Biochemist: The surface this minibinder covers is a largely helical face of a post-transcriptional regulator, where nonpolar side chains lie among charged and polar ones.

The target sequence is: MGEKQQFEVWQEDVAPILSIKKDEFHELGYDRVSTADLWLYIVDKQKKRKTFMPFYAFVDELLSIKPQDYMTWLTVNTYKEPIDWFKEFEAATETKGIDS

The starting binder, 94 residues long, is: SEAAEEAEIEAAEAKESNGEQSEEAVYNRRKARLYRRIIRLLLRQLRAAPEDKKEGWRAQIRMYLSLLEDFVKRVGLPRARAAFIRRVEAELQQ

The predicted pose of the binder on its target:
Amino acid sequence: MGEKQQFEVWQEDVAPILSIKKDEFHELGYDRVSTADLWLYIVDKQKKRKTFMPFYAFVDELLSIKPQDYMTWLTVNTYKEPIDWFKEFEAATETKGIDS
Amino acid sequence: SEAAEEAEIEAAEAKESNGEQSEEAVYNRRKARLYRRIIRLLLRQLRAAPEDKKEGWRAQIRMYLSLLEDFVKRVGLPRARAAFIRRVEAELQQ
Repeated sequence: MGEKQQFEVWQEDVAPILSIKKDEFHELGYDRVSTADLWLYIVDKQKKRKTFMPFYAFVDELLSIKPQDYMTWLTVNTYKEPIDWFKEFEAATETKGIDS
Repeated sequence: SEAAEEAEIEAAEAKESNGEQSEEAVYNRRKARLYRRIIRLLLRQLRAAPEDKKEGWRAQIRMYLSLLEDFVKRVGLPRARAAFIRRVEAELQQ
């Protein structure tokens, strides 16, 4: 059994970044995106790389997340949680208030 | 106020970039703004924290301050970084 994923131990350390990126997404009209959604995105992206990176590079990746890239990823990864994907897609296309 | 400070920094950053509106210049200024928002959020947590928890918050703020300093040096935003970084450093040393 190998060690845990490198970036899973960083989740609490980067929680402030996830909060700020969520706010940025909301300012751009993606009102249903949560910090958990962004975390799943970045973890999945890093797992596919099979490379380790220093913490500062991980922070840089988080701060560089673009809504277009996230939405593309969401579309490609719908089969992981198909019902949640559909609800997430509807939320991203609506201008109503959002759940926390 | 934080809003007034942020407006002053953003004005200085725009002046340093010579008013450049390239996608890269806009992106870099936005990224530096995100670092500052993170640090301000953490400063509010530090101020509210009980004394026995404050050093943990200071360590986290120092980490993000270092990341911000390295970033702004790489992309050439030197004036905007100096006043903010010094203010945060001063607060960390009280």

How do they meet?

Structural biologist: Through the binder's second and third helices. Every structure and effect here is predicted, and none is measured. Each candidate is made from and compared with the template, meaning the best design so far.

Biochemist: What does Q60Y do in the binder's third helix?

Structural biologist: Predicted affinity decreases. Binder Q60 hydrogen-bonds to the backbone of target D13. The candidate has no reliable pose, so I can only infer that a rigid tyrosine ring cannot put its polar group where glutamine does.

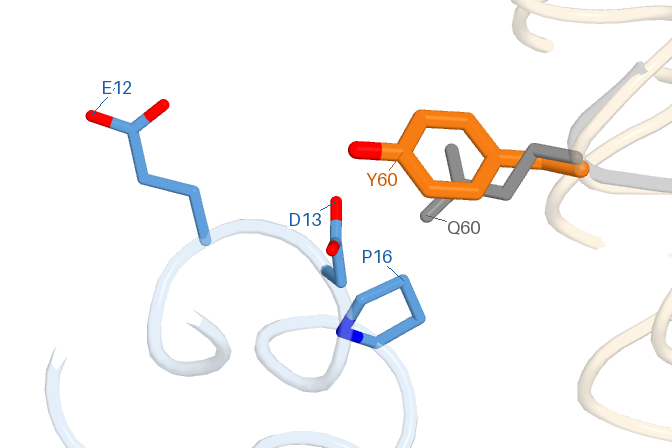
Q60Y overlaid on the template's pose near target E12, D13 and P16, with the old side chain gray, the new one orange and target residues blue. In every panel, a dashed line is a polar contact in that particular model; only those that persist from model to model count as bonds in the text.

Biochemist: And L67G, further along that helix?

Structural biologist: It is predicted to diminish binding. Binder L67 rests against target Y56 and V59. The new arrangement is uncertain, but glycine has no side chain to supply that packing and may also loosen the helix.

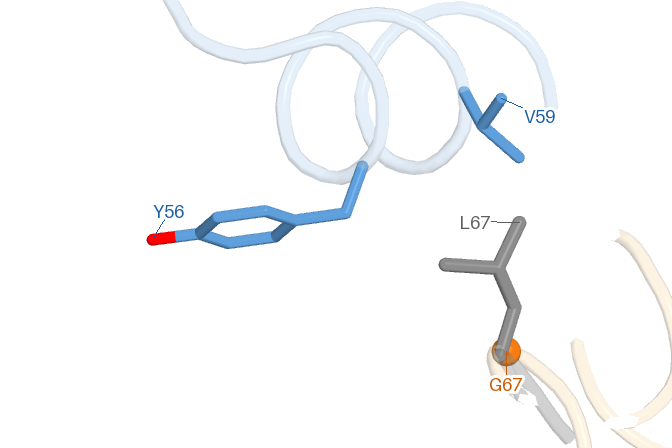
L67G overlaid on the template's pose, beside target Y56 and V59.

Biochemist: What about K31N in the second helix?

Structural biologist: Predicted affinity decreases sharply. Binder K31 forms a salt bridge with target D60 and lies against target L63. Asparagine cannot be placed with confidence, but being short and neutral, it presumably gives up both reach and charge pairing.

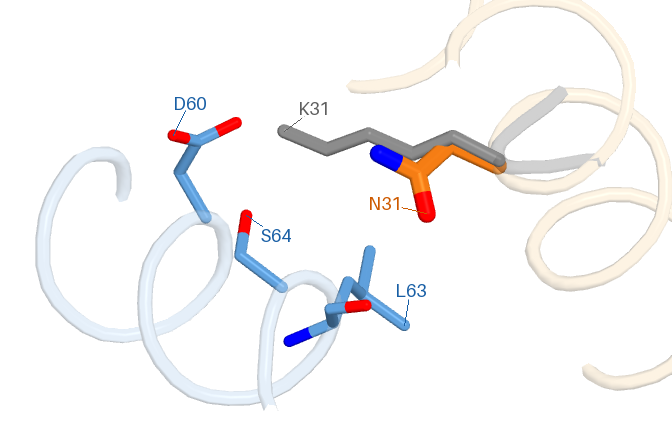
K31N superimposed on the template, with target D60, L63 and S64.

Biochemist: How does Y27R fare, one turn earlier?

Structural biologist: It is predicted to destabilize the complex severely. Binder Y27 hydrogen-bonds to target S64, while the arginine candidate has no dependable geometry. One possibility is that a positive charge is unwelcome near target K66.

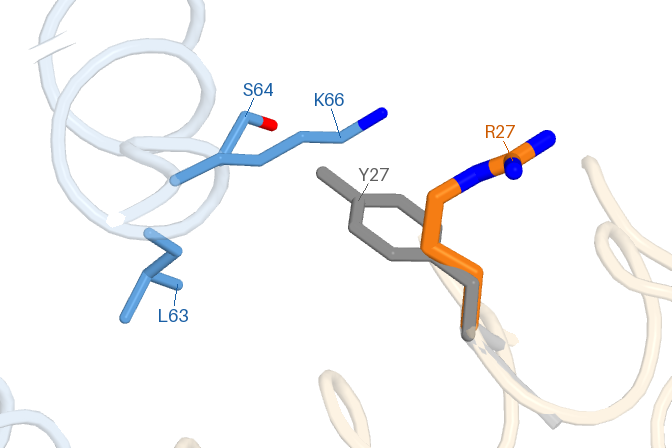
Y27R in the template's pose, with target L63, S64 and K66.

Biochemist: What happens with I38K?

Structural biologist: There is a large decrease in predicted affinity. Binder I38, on the second helix, contacts target I17 and I20. Lysine's contacts are unresolved, though burying a charge against these nonpolar residues would probably cost its favorable interactions with water.

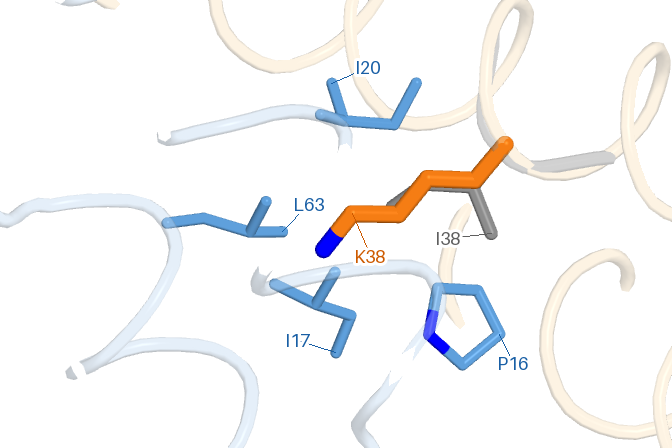
I38K overlaid on the template, among target P16, I17, I20 and L63.

Biochemist: And Y35Q, on the same helix?

Structural biologist: That mutation is predicted to diminish binding greatly. The ring of binder Y35 lies against target V59 and L63. No trustworthy pose emerges for glutamine, whose polar amide is likely a poor partner for those hydrocarbon side chains.

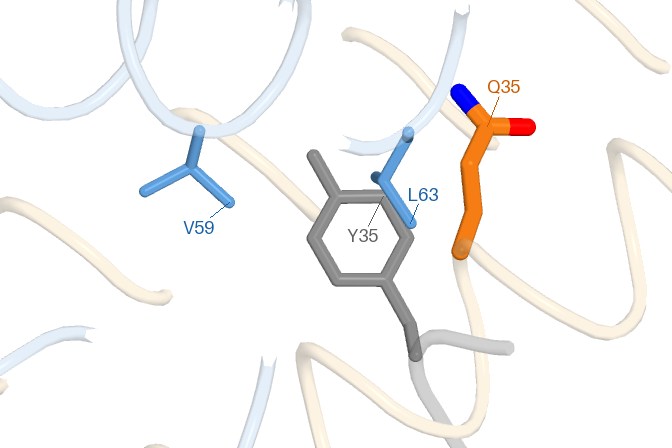
Y35Q with target V59 and L63.

Biochemist: Back on the third helix, what does M63W do?

Structural biologist: Predicted affinity decreases steeply. Binder M63 leans on target F55. Methionine can bend to fit an aromatic neighbor, whereas tryptophan may be too broad and rigid, although the candidate's placement is too uncertain to establish a clash.

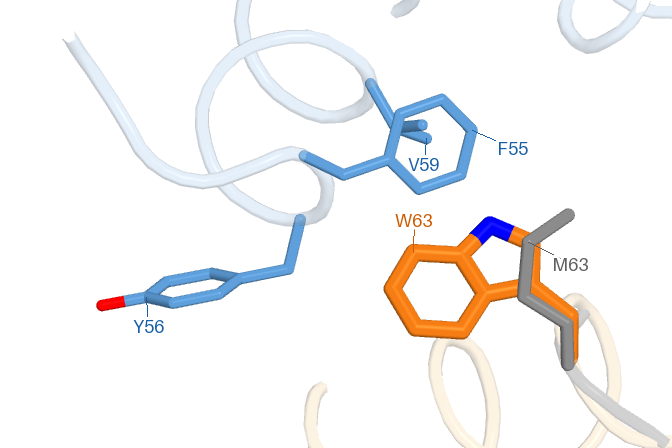
M63W superimposed on the template, near target F55, Y56 and V59.

Biochemist: What comes of combining Y27M/Y35R?

Structural biologist: The pair is predicted to destabilize the complex greatly. It removes the tyrosines that hydrogen-bond to target S64 and cover target V59 and L63, and leaves no convincing pose. A charge facing that nonpolar patch is a plausible cause, but the mutations' effects cannot be separated.

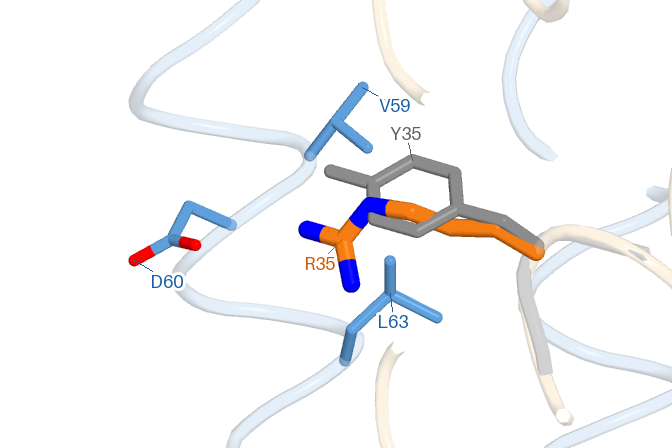
Y35R overlaid on the template's pose, with target V59, D60 and L63.

Biochemist: How about Y35V alone?

Structural biologist: Predicted affinity decreases. Valine is nonpolar, but it may be too short to replace tyrosine against target V59 and L63, and branching next to the backbone suits helices poorly. Both are inferences, since the binding mode is unclear.

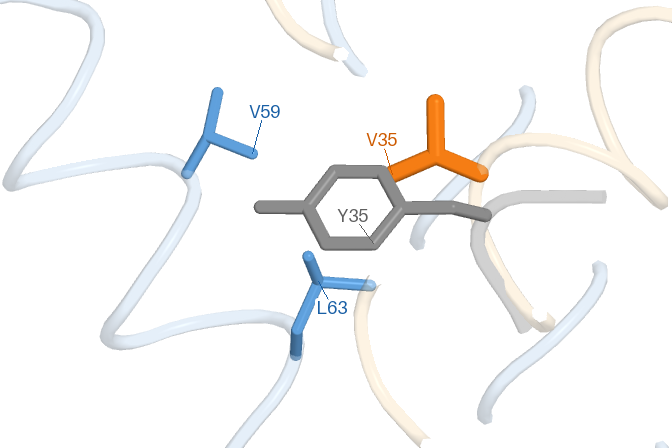
Y35V beside target V59 and L63.

Biochemist: And L67T?

Structural biologist: It is predicted to diminish binding severely, again without a settled pose. Threonine is shorter and more polar than the leucine that meets target Y56 and V59. Together with glycine, it suggests that this position needs nonpolar bulk and a good helix former.

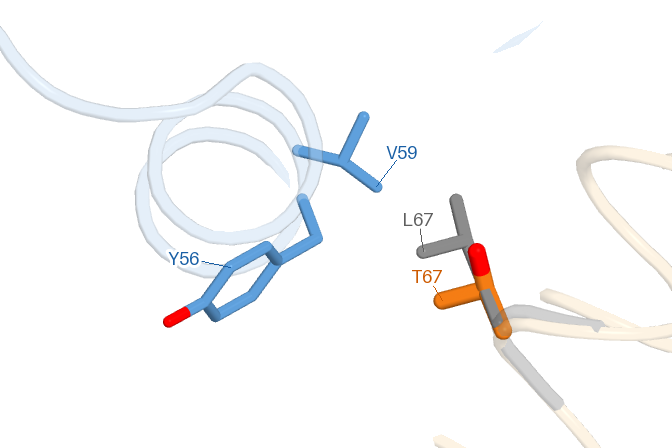
L67T in the template's pose, next to target Y56 and V59.

Biochemist: What does Y27K give?

Structural biologist: A decrease in predicted affinity, so the starting design remains the template. Tyrosine's hydrogen bond to target S64 goes, and lysine's position is uncertain. As with arginine, repulsion from target K66 could contribute.

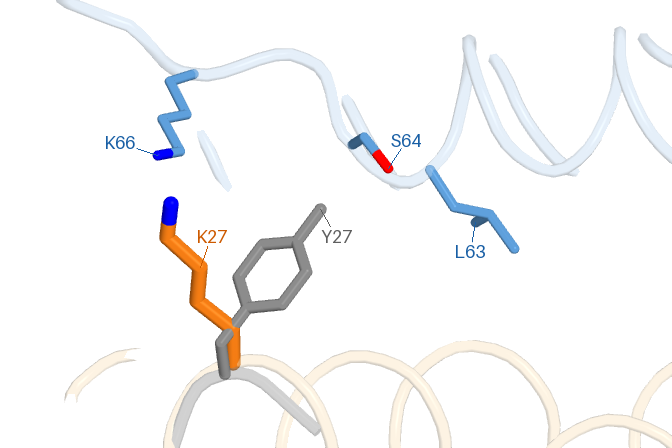
Y27K superimposed on the template, near target L63, S64 and K66.

Biochemist: What happens with I38A?

Structural biologist: Predicted affinity increases greatly, and this candidate becomes the template. Isoleucine contacts target I17 and I20, whereas alanine sits against target P16. Elsewhere, binder L41 gains packing against P16, and binder R30 gains a salt bridge with target E24. A small, helix-favoring residue may let the whole helix settle closer, which the long lysine would not allow.

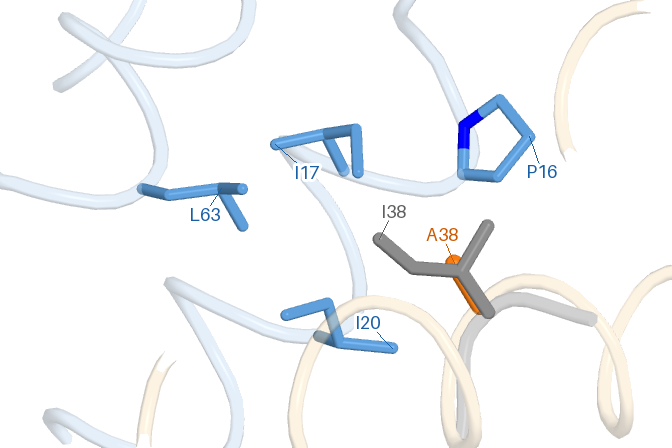
I38A among target P16, I17, I20 and L63.

Biochemist: With A38 in the binder, what does R30K/L42F do?

Structural biologist: It is predicted to destabilize the complex severely. Binder R30 pairs with target E24, despite the like charge of target K21 nearby, and binder L42 touches target P16. Lysine might pair less well, or phenylalanine might crowd the proline. With simultaneous changes and no reliable pose, neither can be singled out.

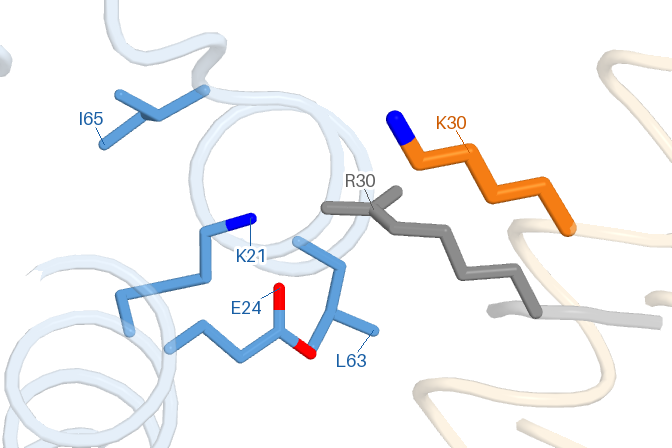
R30K with target K21, E24, L63 and I65.

Biochemist: And K31R?

Structural biologist: Predicted affinity decreases sharply. In this template, binder K31 makes a salt bridge with target D60 and a hydrogen bond to target S64. Arginine keeps the bridge and lies against D60, but the hydrogen bond disappears, as does binder Y27's packing against S64. Positive charge alone seems insufficient, and the broader end of arginine may fit less well.

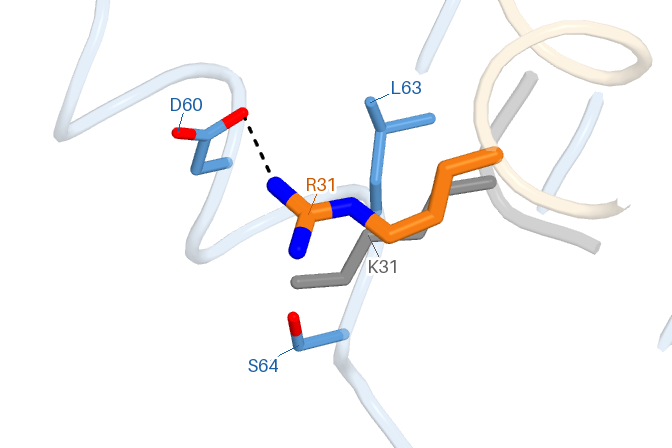
K31R beside target D60, L63 and S64.

Biochemist: What comes of Y27D/Y35L?

Structural biologist: The pair is predicted to boost binding, and joins I38A in the template. Binder Y27 hydrogen-bonds to target S64 and rests against it and K66, while D27 has no persistent target contact. Binder L35 keeps tyrosine's contact with target L63 but not V59, and binder K31 gains packing against target L63 and S64. Smaller neighbors may give that lysine room to settle, but neither mutation appears alone, so the credit belongs to the pair.

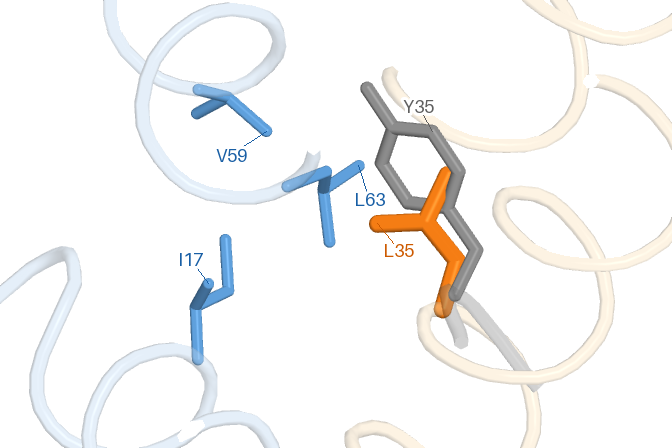
Y35L with target I17, V59 and L63.

Biochemist: How does K31E fare on that template?

Structural biologist: There is a large decrease in predicted affinity. Lysine bridges to target D60, hydrogen-bonds to S64 and nestles against L63 and S64. Glutamate's placement is unresolved, but reversing the charge would be expected to turn attraction to D60 into repulsion.

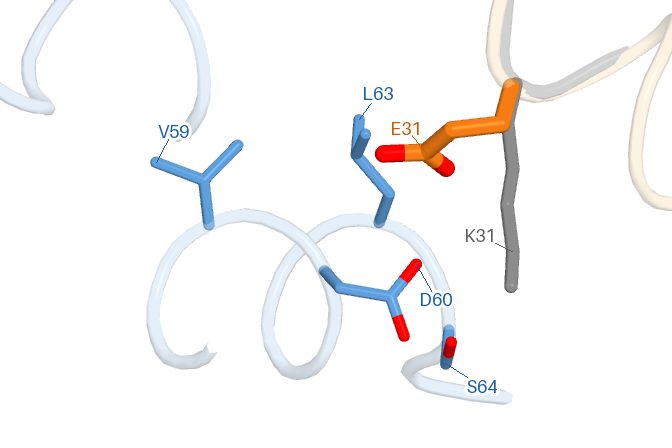
K31E overlaid on the template's pose, with target V59, D60, L63 and S64.

Biochemist: What about R37K, also on the second helix?

Structural biologist: Predicted affinity is essentially unchanged, and the template keeps R37. Either side chain lies along target I20 and forms a salt bridge with target E27. A long chain with a positive tip appears to be enough here.

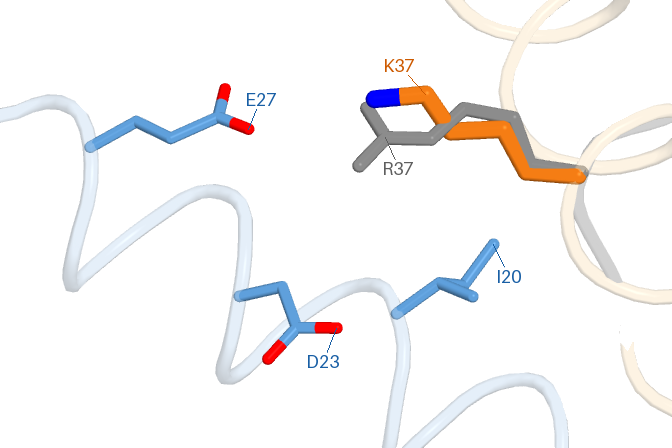
R37K near target I20, D23 and E27.

Biochemist: And R30K/L35N?

Structural biologist: Together they are predicted to diminish binding greatly. In the template, R30 pairs with target E24 and L35 touches target L63; the candidate's contacts are uncertain. A polar amide at binder position 35 recalls Y35Q, but R30K may contribute too.

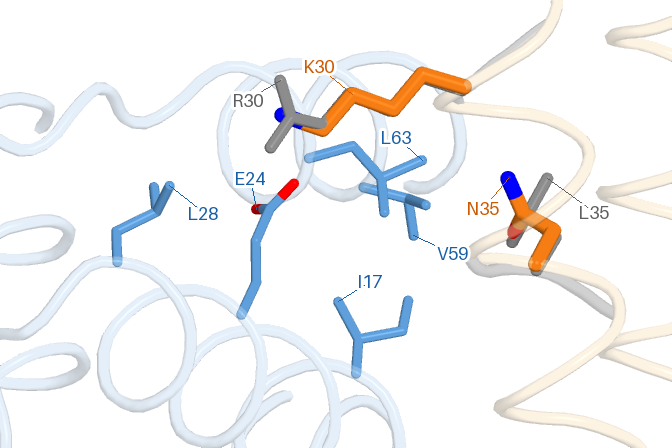
R30K/L35N superimposed on the template, with target I17, E24, L28, V59 and L63.

Biochemist: What does K31S/R37N do?

Structural biologist: It is predicted to destabilize the complex severely. Short, neutral residues replace the binder's salt-bridge partners for target D60 and E27, probably also sacrificing packing against target L63 and I20, though no clear pose emerges. The other substitutions of binder K31 make K31S a suspect, while the share of R37N is unknown.

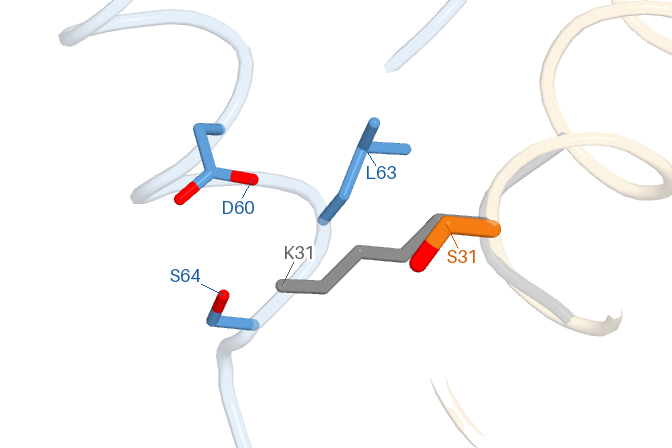
K31S in the template's pose, beside target D60, L63 and S64.

Biochemist: Which design ranks highest overall?

Structural biologist: The one carrying Y27D/Y35L/I38A, whose predicted affinity increases greatly over the start and whose interface is modelled with confidence.

Its sequence is: SEAAEEAEIEAAEAKESNGEQSEEAVDNRRKARLLRRAIRLLLRQLRAAPEDKKEGWRAQIRMYLSLLEDFVKRVGLPRARAAFIRRVEAELQQ

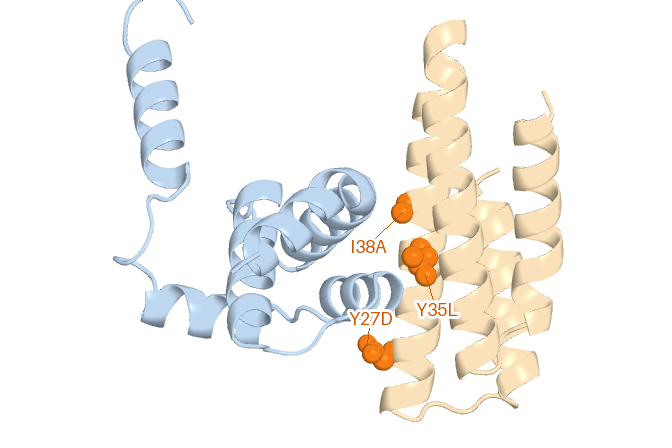
The whole final complex, with the target pale blue, the binder pale orange and the Y27D/Y35L/I38A side chains as orange spheres.

Biochemist: So what does this target want from a binder?

Structural biologist: The predictions favor a closely fitting nonpolar center bordered by positive charges. On the binder's second helix, that means a small alanine at 38, joining L41 and L42 against target P16, with L34 against target I20, E24 and L63. Leucine at 35 also meets target L63, and is favored in combination with aspartate at 27, a position that needs no steady contact.

Around that center, binder R30, K31 and R37 pair with target E24, D60 and E27, respectively. Position 31 favors lysine specifically, while 37 accepts lysine or arginine. Arginine is the safer choice at 30, although it is never changed alone.

On the third helix, the favored design keeps Q60 and Y64 hydrogen-bonded to the backbone of target D13, with Y64 also covering target P16 and I17. It retains flexible M63 against target D13 and F55, and L67 against target F55, Y56 and V59.

In the binder, the predictions argue against positive charge at 27 or 38, polar residues or valine at 35, large aromatic rings at 60 or 63, and small or polar residues at 67. They favor side chains sized to fit their patch of the target, even when that means a smaller one.